# Designing a minibinder against an Hpt domain

The surface this binder covers is mostly helical, with a hydrophobic patch bordered by acidic side chains. It belongs to an Hpt domain-containing protein from Cellvibrio polysaccharolyticus. All structures and binding effects here come from computation rather than measurement.

Target sequence: MEMAMTLKSIMSGAKPTTAKKRSTMSVNTLDREVLTSLRLIMEEDFAALLNAWWQDAGEKMAQLHEAVRNDDHDAVRRTAHSLKGSGSNLGLLALNAVCQEIESTATSMNLASEATGHMLVNLQQSINASAQALQEETGVILIGANFSG

Starting binder, 81 residues: MNKEDEKFSRLFRFMLKMLIMALLLDEKEKEEYKEKKVRELTKEQLEEVLKIIKENPDDLDDDFKKEMIEFKEYILKRLEE

This is the structural model for those sequences.
Amino acid sequence: MEMAMTLKSIMSGAKPTTAKKRSTMSVNTLDREVLTSLRLIMEEDFAALLNAWWQDAGEKMAQLHEAVRNDDHDAVRRTAHSLKGSGSNLGLLALNAVCQEIESTATSMNLASEATGHMLVNLQQSINASAQALQEETGVILIGANFSG
Amino acid sequence: MNKEDEKFSRLFRFMLKMLIMALLLDEKEKEEYKEKKVRELTKEQLEEVLKIIKENPDDLDDDFKKEMIEFKEYILKRLEE
């Protein structure tokens, strides 16, 4: 079953190897092999998939802000985990690294600290950079993605 | 050129699209997407999708496994009425 092996590869969520060829500012941000596979699978729904991610990322960012306001360490960990999962499915390498750091430190963080505020800004910047890289790589317009200040 | 292989390939891709999209959609969007896409299939085709789900391995990512279970339940409900 050629298709079953393709499914297993994509749905396992693991992408271990390095990609050597890059074209622009997206060198350390995207796993192009994952994106190529997704484009082939999703066909006409590929743009909808990327926009679903963009909307989900915004929602998760809002959830993170609320979790911090509520001093809810477990909610911070769960939300970072969720962002990491969706990023992995799209090959968002840089975003995954940021989410992993947040997830692994969530229970020990002082959520009232300035360091937590810097973490949220850094995560938002990583999400925006991922969205920009996706648009550059794929040509898909992410609705509402304006990164100018 | 086997027409049966083409039908299987299309239904397999349909299953993949549903699972991948479900990982990113909220519950309302997920239900709308399922209704839209499942309506395009006949009962016979939905039964073939169930066979494909049944044949898939247990070593999937936990998030995909959860969505596969939910999608399987959705199809079973649609087949019963």

The binder's first helix lies across target residues including L7, M11, I41, M42 and L49, beside the acidic run E43, E44 and D45. Each variant makes one or more swaps in the parent, the best design so far, and is compared with it.

## 1. R13L

Binder R13 lies against target I41 and forms a salt bridge with E43. What happens with an uncharged leucine there?

Result: Predicted binding is about the same, and the parent stays. L13 still touches I41 and E43, while binder R10 takes up a salt bridge with E43, possibly compensating for the lost one.

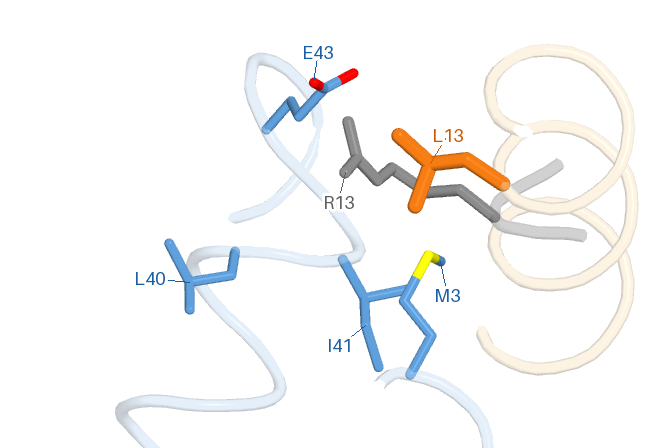
R13L beside target M3, L40, I41 and E43, with the old side chain gray, the new one orange and target residues blue. In every panel, a dashed line is a polar contact in that particular model; a bond that most other predictions lack is treated as absent in the text.

## 2. L24V

Binder L24 rests on target L49, A52, W53 and S86. How does the shorter valine compare?

Result: The variant is expected to be a weaker binder and is dropped. V24 no longer reaches S86, the binder shifts, and its F12 leaves target A4 and L7. Valine may be too short to seat the helix as leucine does.

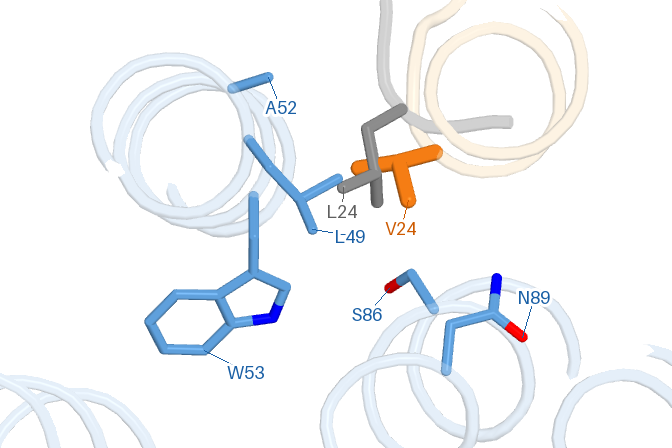
L24V with target L49, A52, W53, S86 and N89.

## 3. L76Q

Binder L76, in the fourth helix, has no lasting contact with the target. What does a polar glutamine do here?

Result: No real change in binding is expected, so the parent stands. Q76 also lies away from the interface, which probably explains the tolerance.

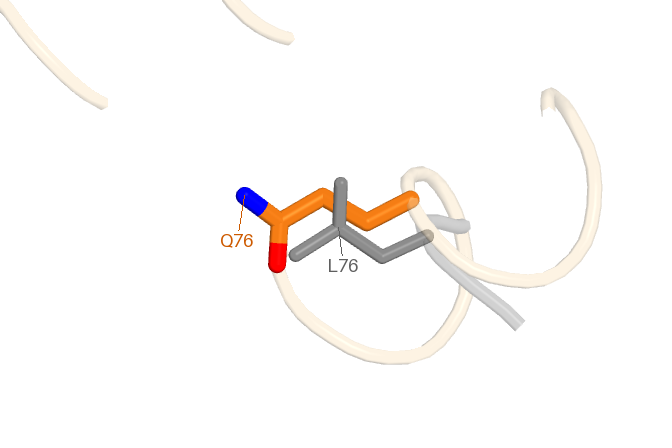
L76Q, with no target residue near enough to draw.

## 4. M21L

Binder M21 sits against target A48 and L49. Can leucine, also hydrophobic, take its place?

Result: A far weaker binder is expected, and the swap is discarded. The complex cannot be modelled with confidence, so there are no new contacts to read. Branched leucine may fit poorly where slender, flexible methionine lies.

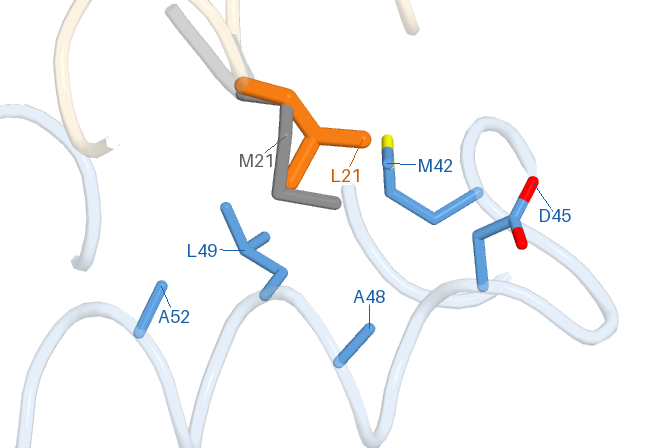
M21L among target M42, D45, A48, L49 and A52.

## 5. K37Y

From the second helix, binder K37 forms salt bridges with target E44 and D45. How does tyrosine fare there?

Result: This swap is expected to make a weaker binder and is not kept. Y37 finds no stable partner, and binder Y33 loses its hydrogen bond to D45. Although binder K17 now pairs with D45, the acidic edge seems to favor a positive charge at position 37 too.

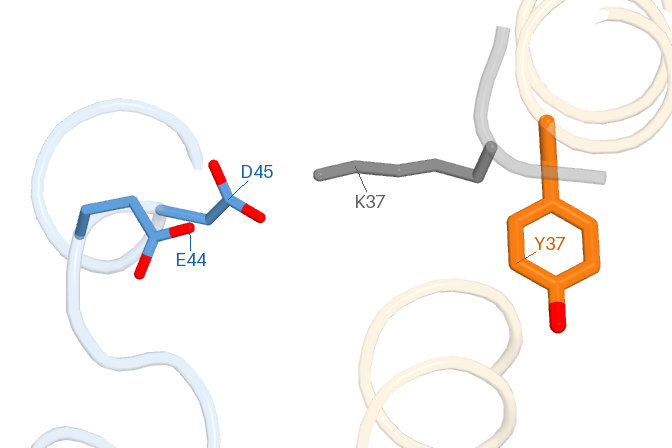
K37Y next to target E44 and D45.

## 6. E55D

Binder E55, in the third helix, makes no regular target contact. Does shortening it to aspartate matter?

Result: Expected binding is essentially level, leaving the parent in place. D55 keeps the charge and likewise stays off the target.

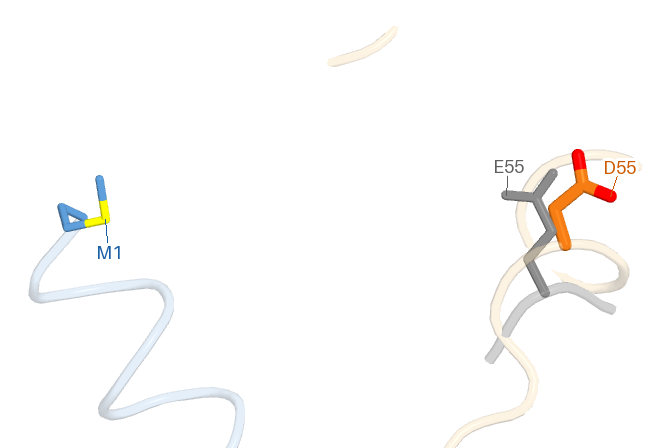
E55D near target M1.

## 7. L19G, L23S and N56F

Binder L19, L23 and N56 only graze target M11, N89 and L7, respectively. What follows from changing them together?

Result: The combination is expected to be a weaker binder and is set aside. S23 hydrogen-bonds to N89, but G19 and F56 hold no contact. The binder moves, losing the links from its Y33 to target D45 and its K37 to E44. Glycine may loosen the first helix, though no swap can be singled out.

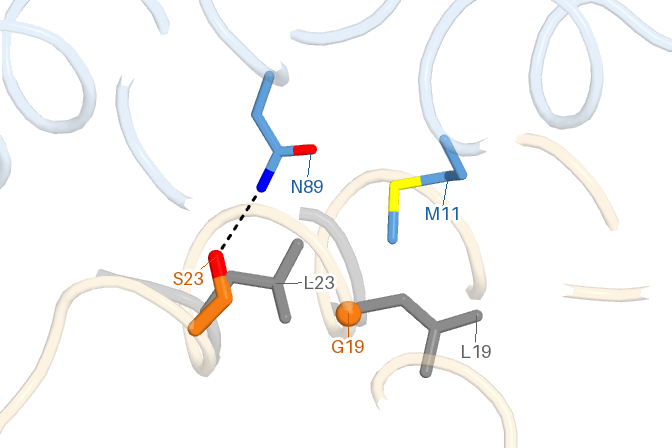
L23S and L19G with target M11 and N89.

## 8. S9W, K17D and L60F

Binder S9 brushes target M3, and L60 leans on M11. Binder K17 lies along I41 and M42 and forms salt bridges with E43 and E44. What do larger aromatics and a reversed charge do?

Result: This variant is expected to be a far weaker binder, and the parent remains. No reliable bound arrangement emerges. Repulsion between D17 and the acidic run is a plausible cause, but the added bulk could contribute.

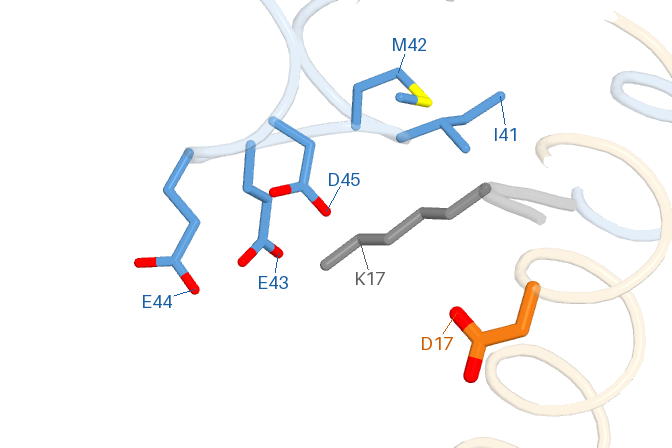
K17D facing target I41, M42, E43, E44 and D45.

## 9. L19Q

Binder L19 makes only glancing contact with target M11. What if it alone becomes glutamine?

Result: A weaker binder is expected, so leucine stays. Q19 touches target L7, but the binder repositions, separating its F12 from L7, R13 from I41 and D59 from K8. L19 may help hold the helix in place despite its minor direct contact.

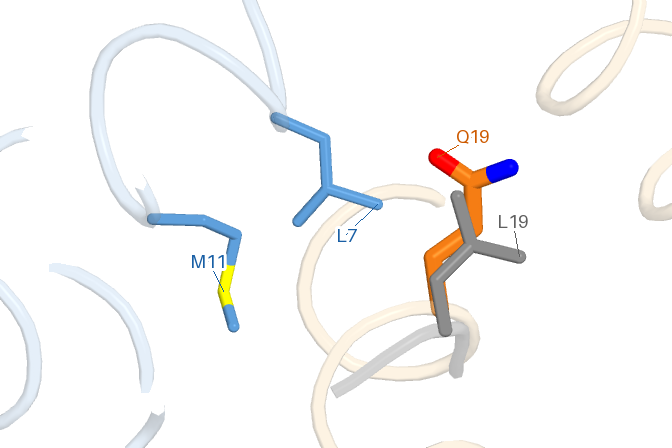
L19Q near target L7 and M11.

## 10. F12L, R13Y and D59E

Binder F12 covers target M3, A4 and L7, while R13 meets I41 and E43, and D59 pairs with K8. How does replacing them all work out?

Result: The variant is expected to be a weaker binder and goes no further. Y13 spreads over M3, L40, I41 and E43, but L12 and E59 lose hold of the target. Those losses may outweigh the tyrosine's packing, though their separate effects are unknown.

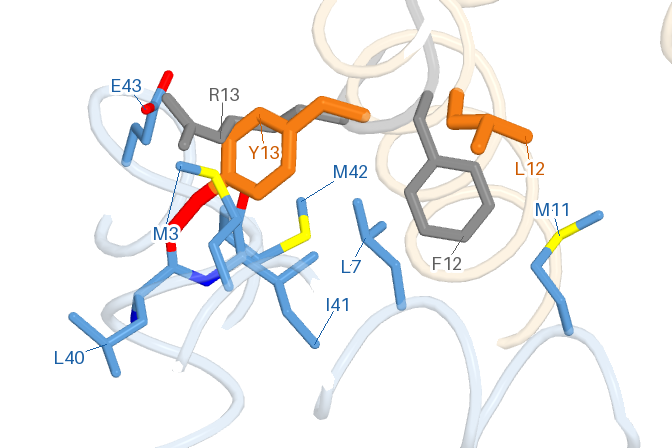
R13Y and F12L with target M3, L7, L40, I41 and E43.

## 11. I20L

Binder I20 nestles among target L38, I41, M42 and L49. What does its isomer, leucine, change?

Result: The variant is expected to be a stronger binder and becomes the parent. L20 contacts M42 and N89, while binder M21 gains M42 and L24 trades S86 for D56. Leucine branches farther from the backbone and favors helices, which may let this stretch settle better.

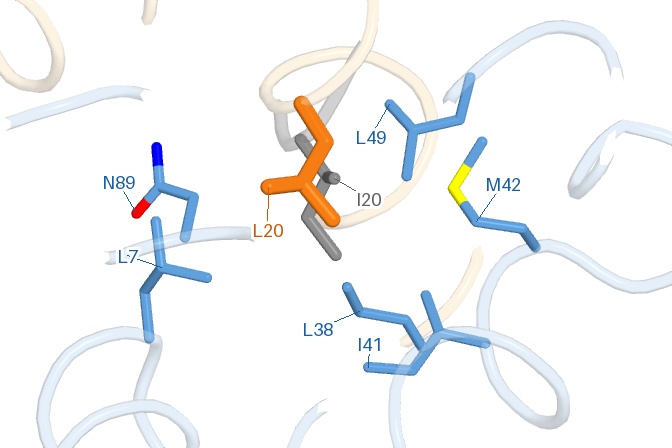
I20L among target L38, I41, M42, L49 and N89.

## 12. S9Y, Y33F and K34Y

In the new parent, binder S9 touches target M3, Y33 rests on and hydrogen-bonds to D45, and K34 has no consistent contact. What comes of these aromatic swaps?

Result: Together they are expected to give a stronger binder, and all are carried forward. Y9 just reaches M1, F33 still rests on D45, and Y34 stays clear. Binder K17 exchanges its salt bridge with E43 for one with D45 and hydrogen-bonds to the M42 backbone. Removing the Y33 hydroxyl may free D45 for K17, but no swap is tested alone.

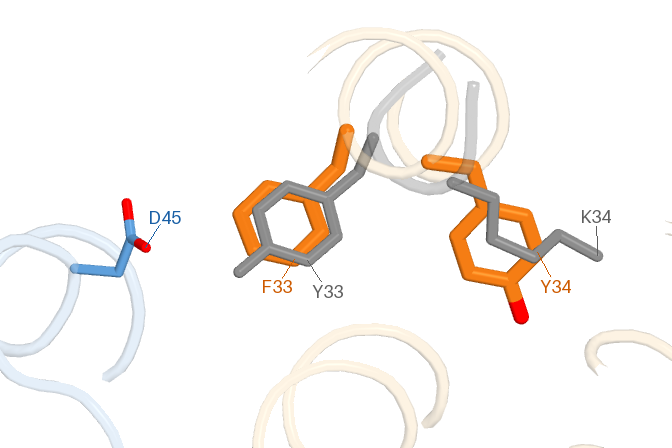
Y33F and K34Y with target D45.

## 13. D61P

Binder D61 sits in a loop without a settled target contact. What does a rigid proline do?

Result: Predicted binding hardly differs, and the parent is retained. P61 skims target M1, E2 and M3. The binder shifts, its F12 leaving L7 and F64 leaving M11, and the contacts do not explain why this costs so little.

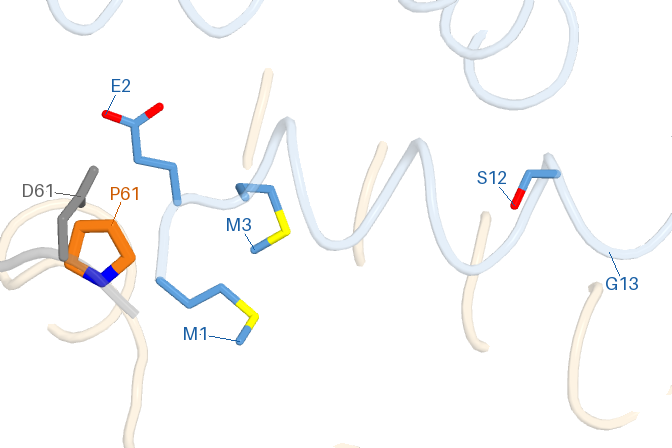
D61P near target M1, E2, M3, S12 and G13.

## 14. Y9F, L20V and L23S

Binder L20 now lies against target I41, M42 and N89, while Y9 and L23 lightly touch M1 and N89, respectively. How do smaller side chains compare?

Result: A far weaker binder is expected, and none of the swaps is kept. The binder slides, placing V20 on L7 and L49, with F9 and S23 out of contact. Valine may underfill the central patch, though the other swaps could share responsibility.

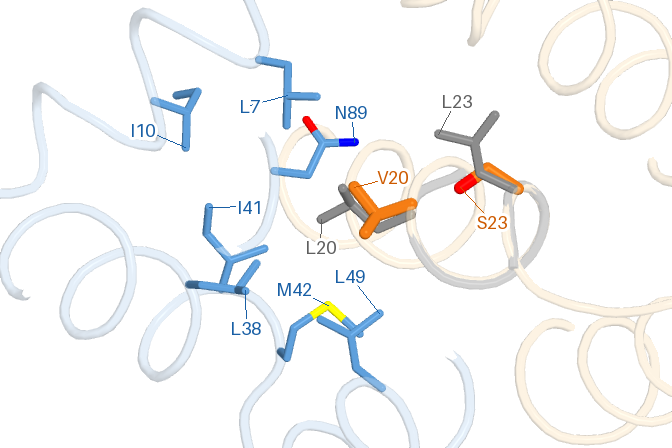
L20V and L23S with target L7, I41, M42, L49 and N89.

## 15. M21L

In the current parent, binder M21 contacts target M42, A48 and L49. How does leucine fare in this setting?

Result: Again the variant is expected to be a far weaker binder, so methionine stays. L21 keeps M42 and L49 but misses A48, and binder K17 and F33 stop packing against D45. Its poor showing in both parents suggests that shape matters here beyond hydrophobicity.

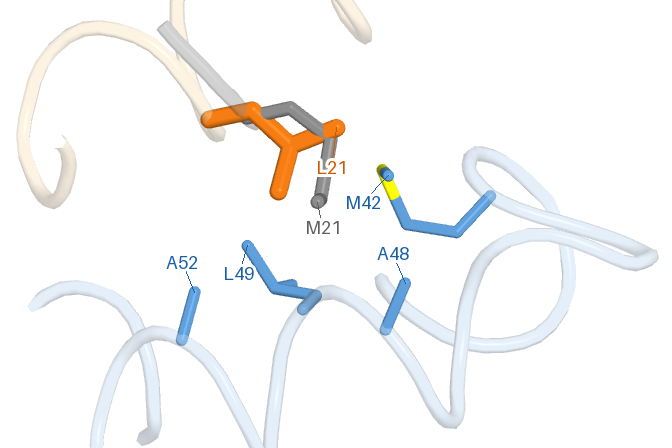
M21L beside target M42, A48, L49 and A52.

## 16. L20D, P57M and F64I

Binder L20 meets target I41, M42 and N89, F64 rests on M11 and N89, and the loop residue P57 has no persistent contact. What is their combined replacement worth?

Result: This set is expected to make a far weaker binder and is rejected. No trustworthy complex is predicted. Burying aspartate in a hydrophobic patch is probably costly, though losing the F64 ring or the loop proline may also matter.

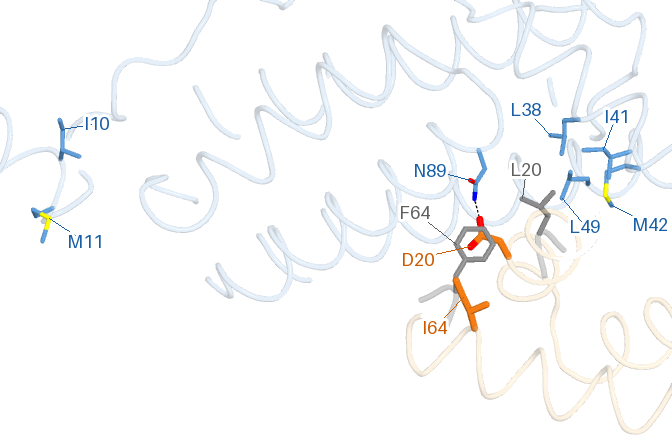
L20D and F64I with target M11, I41, M42, L49 and N89.

## The best design

Variant 12 is best overall, carrying S9Y, I20L, Y33F and K34Y. It is expected to be a far stronger binder than the starting design, and its interface is predicted with confidence.

Final sequence: MNKEDEKFYRLFRFMLKMLLMALLLDEKEKEEFYEKKVRELTKEQLEEVLKIIKENPDDLDDDFKKEMIEFKEYILKRLEE

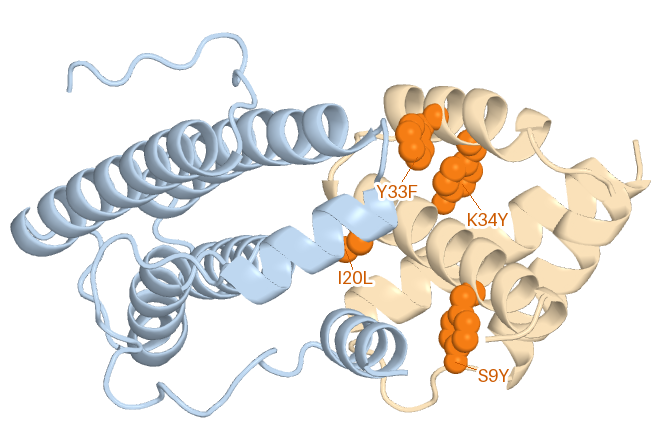
The final complex, with the target pale blue, the binder pale orange and side chains that differ from the start as orange spheres.

## What this target wants

The predictions favor a hydrophobic first helix with particular shapes: leucine at binder position 20 against target I41, M42 and N89, methionine at 21 against M42, A48 and L49, and leucine at 24 against L49, A52 and W53. Binder F12 and L16 cover target L7, and F64 covers M11, though none is tested alone.

At the acidic edge, they favor lysines at binder positions 17 and 37, paired with target E44 and D45, with F33 alongside. Binder E29 also hydrogen-bonds to target Q55. Positions 13, 55, 61 and 76 tolerate the single swaps tried there.

The predictions argue against leucine at 21, valine at 24, glutamine at 19 and tyrosine at 37. Less certainly, since the evidence comes from combined swaps, they disfavor an acid at 17 and a small or charged side chain at 20.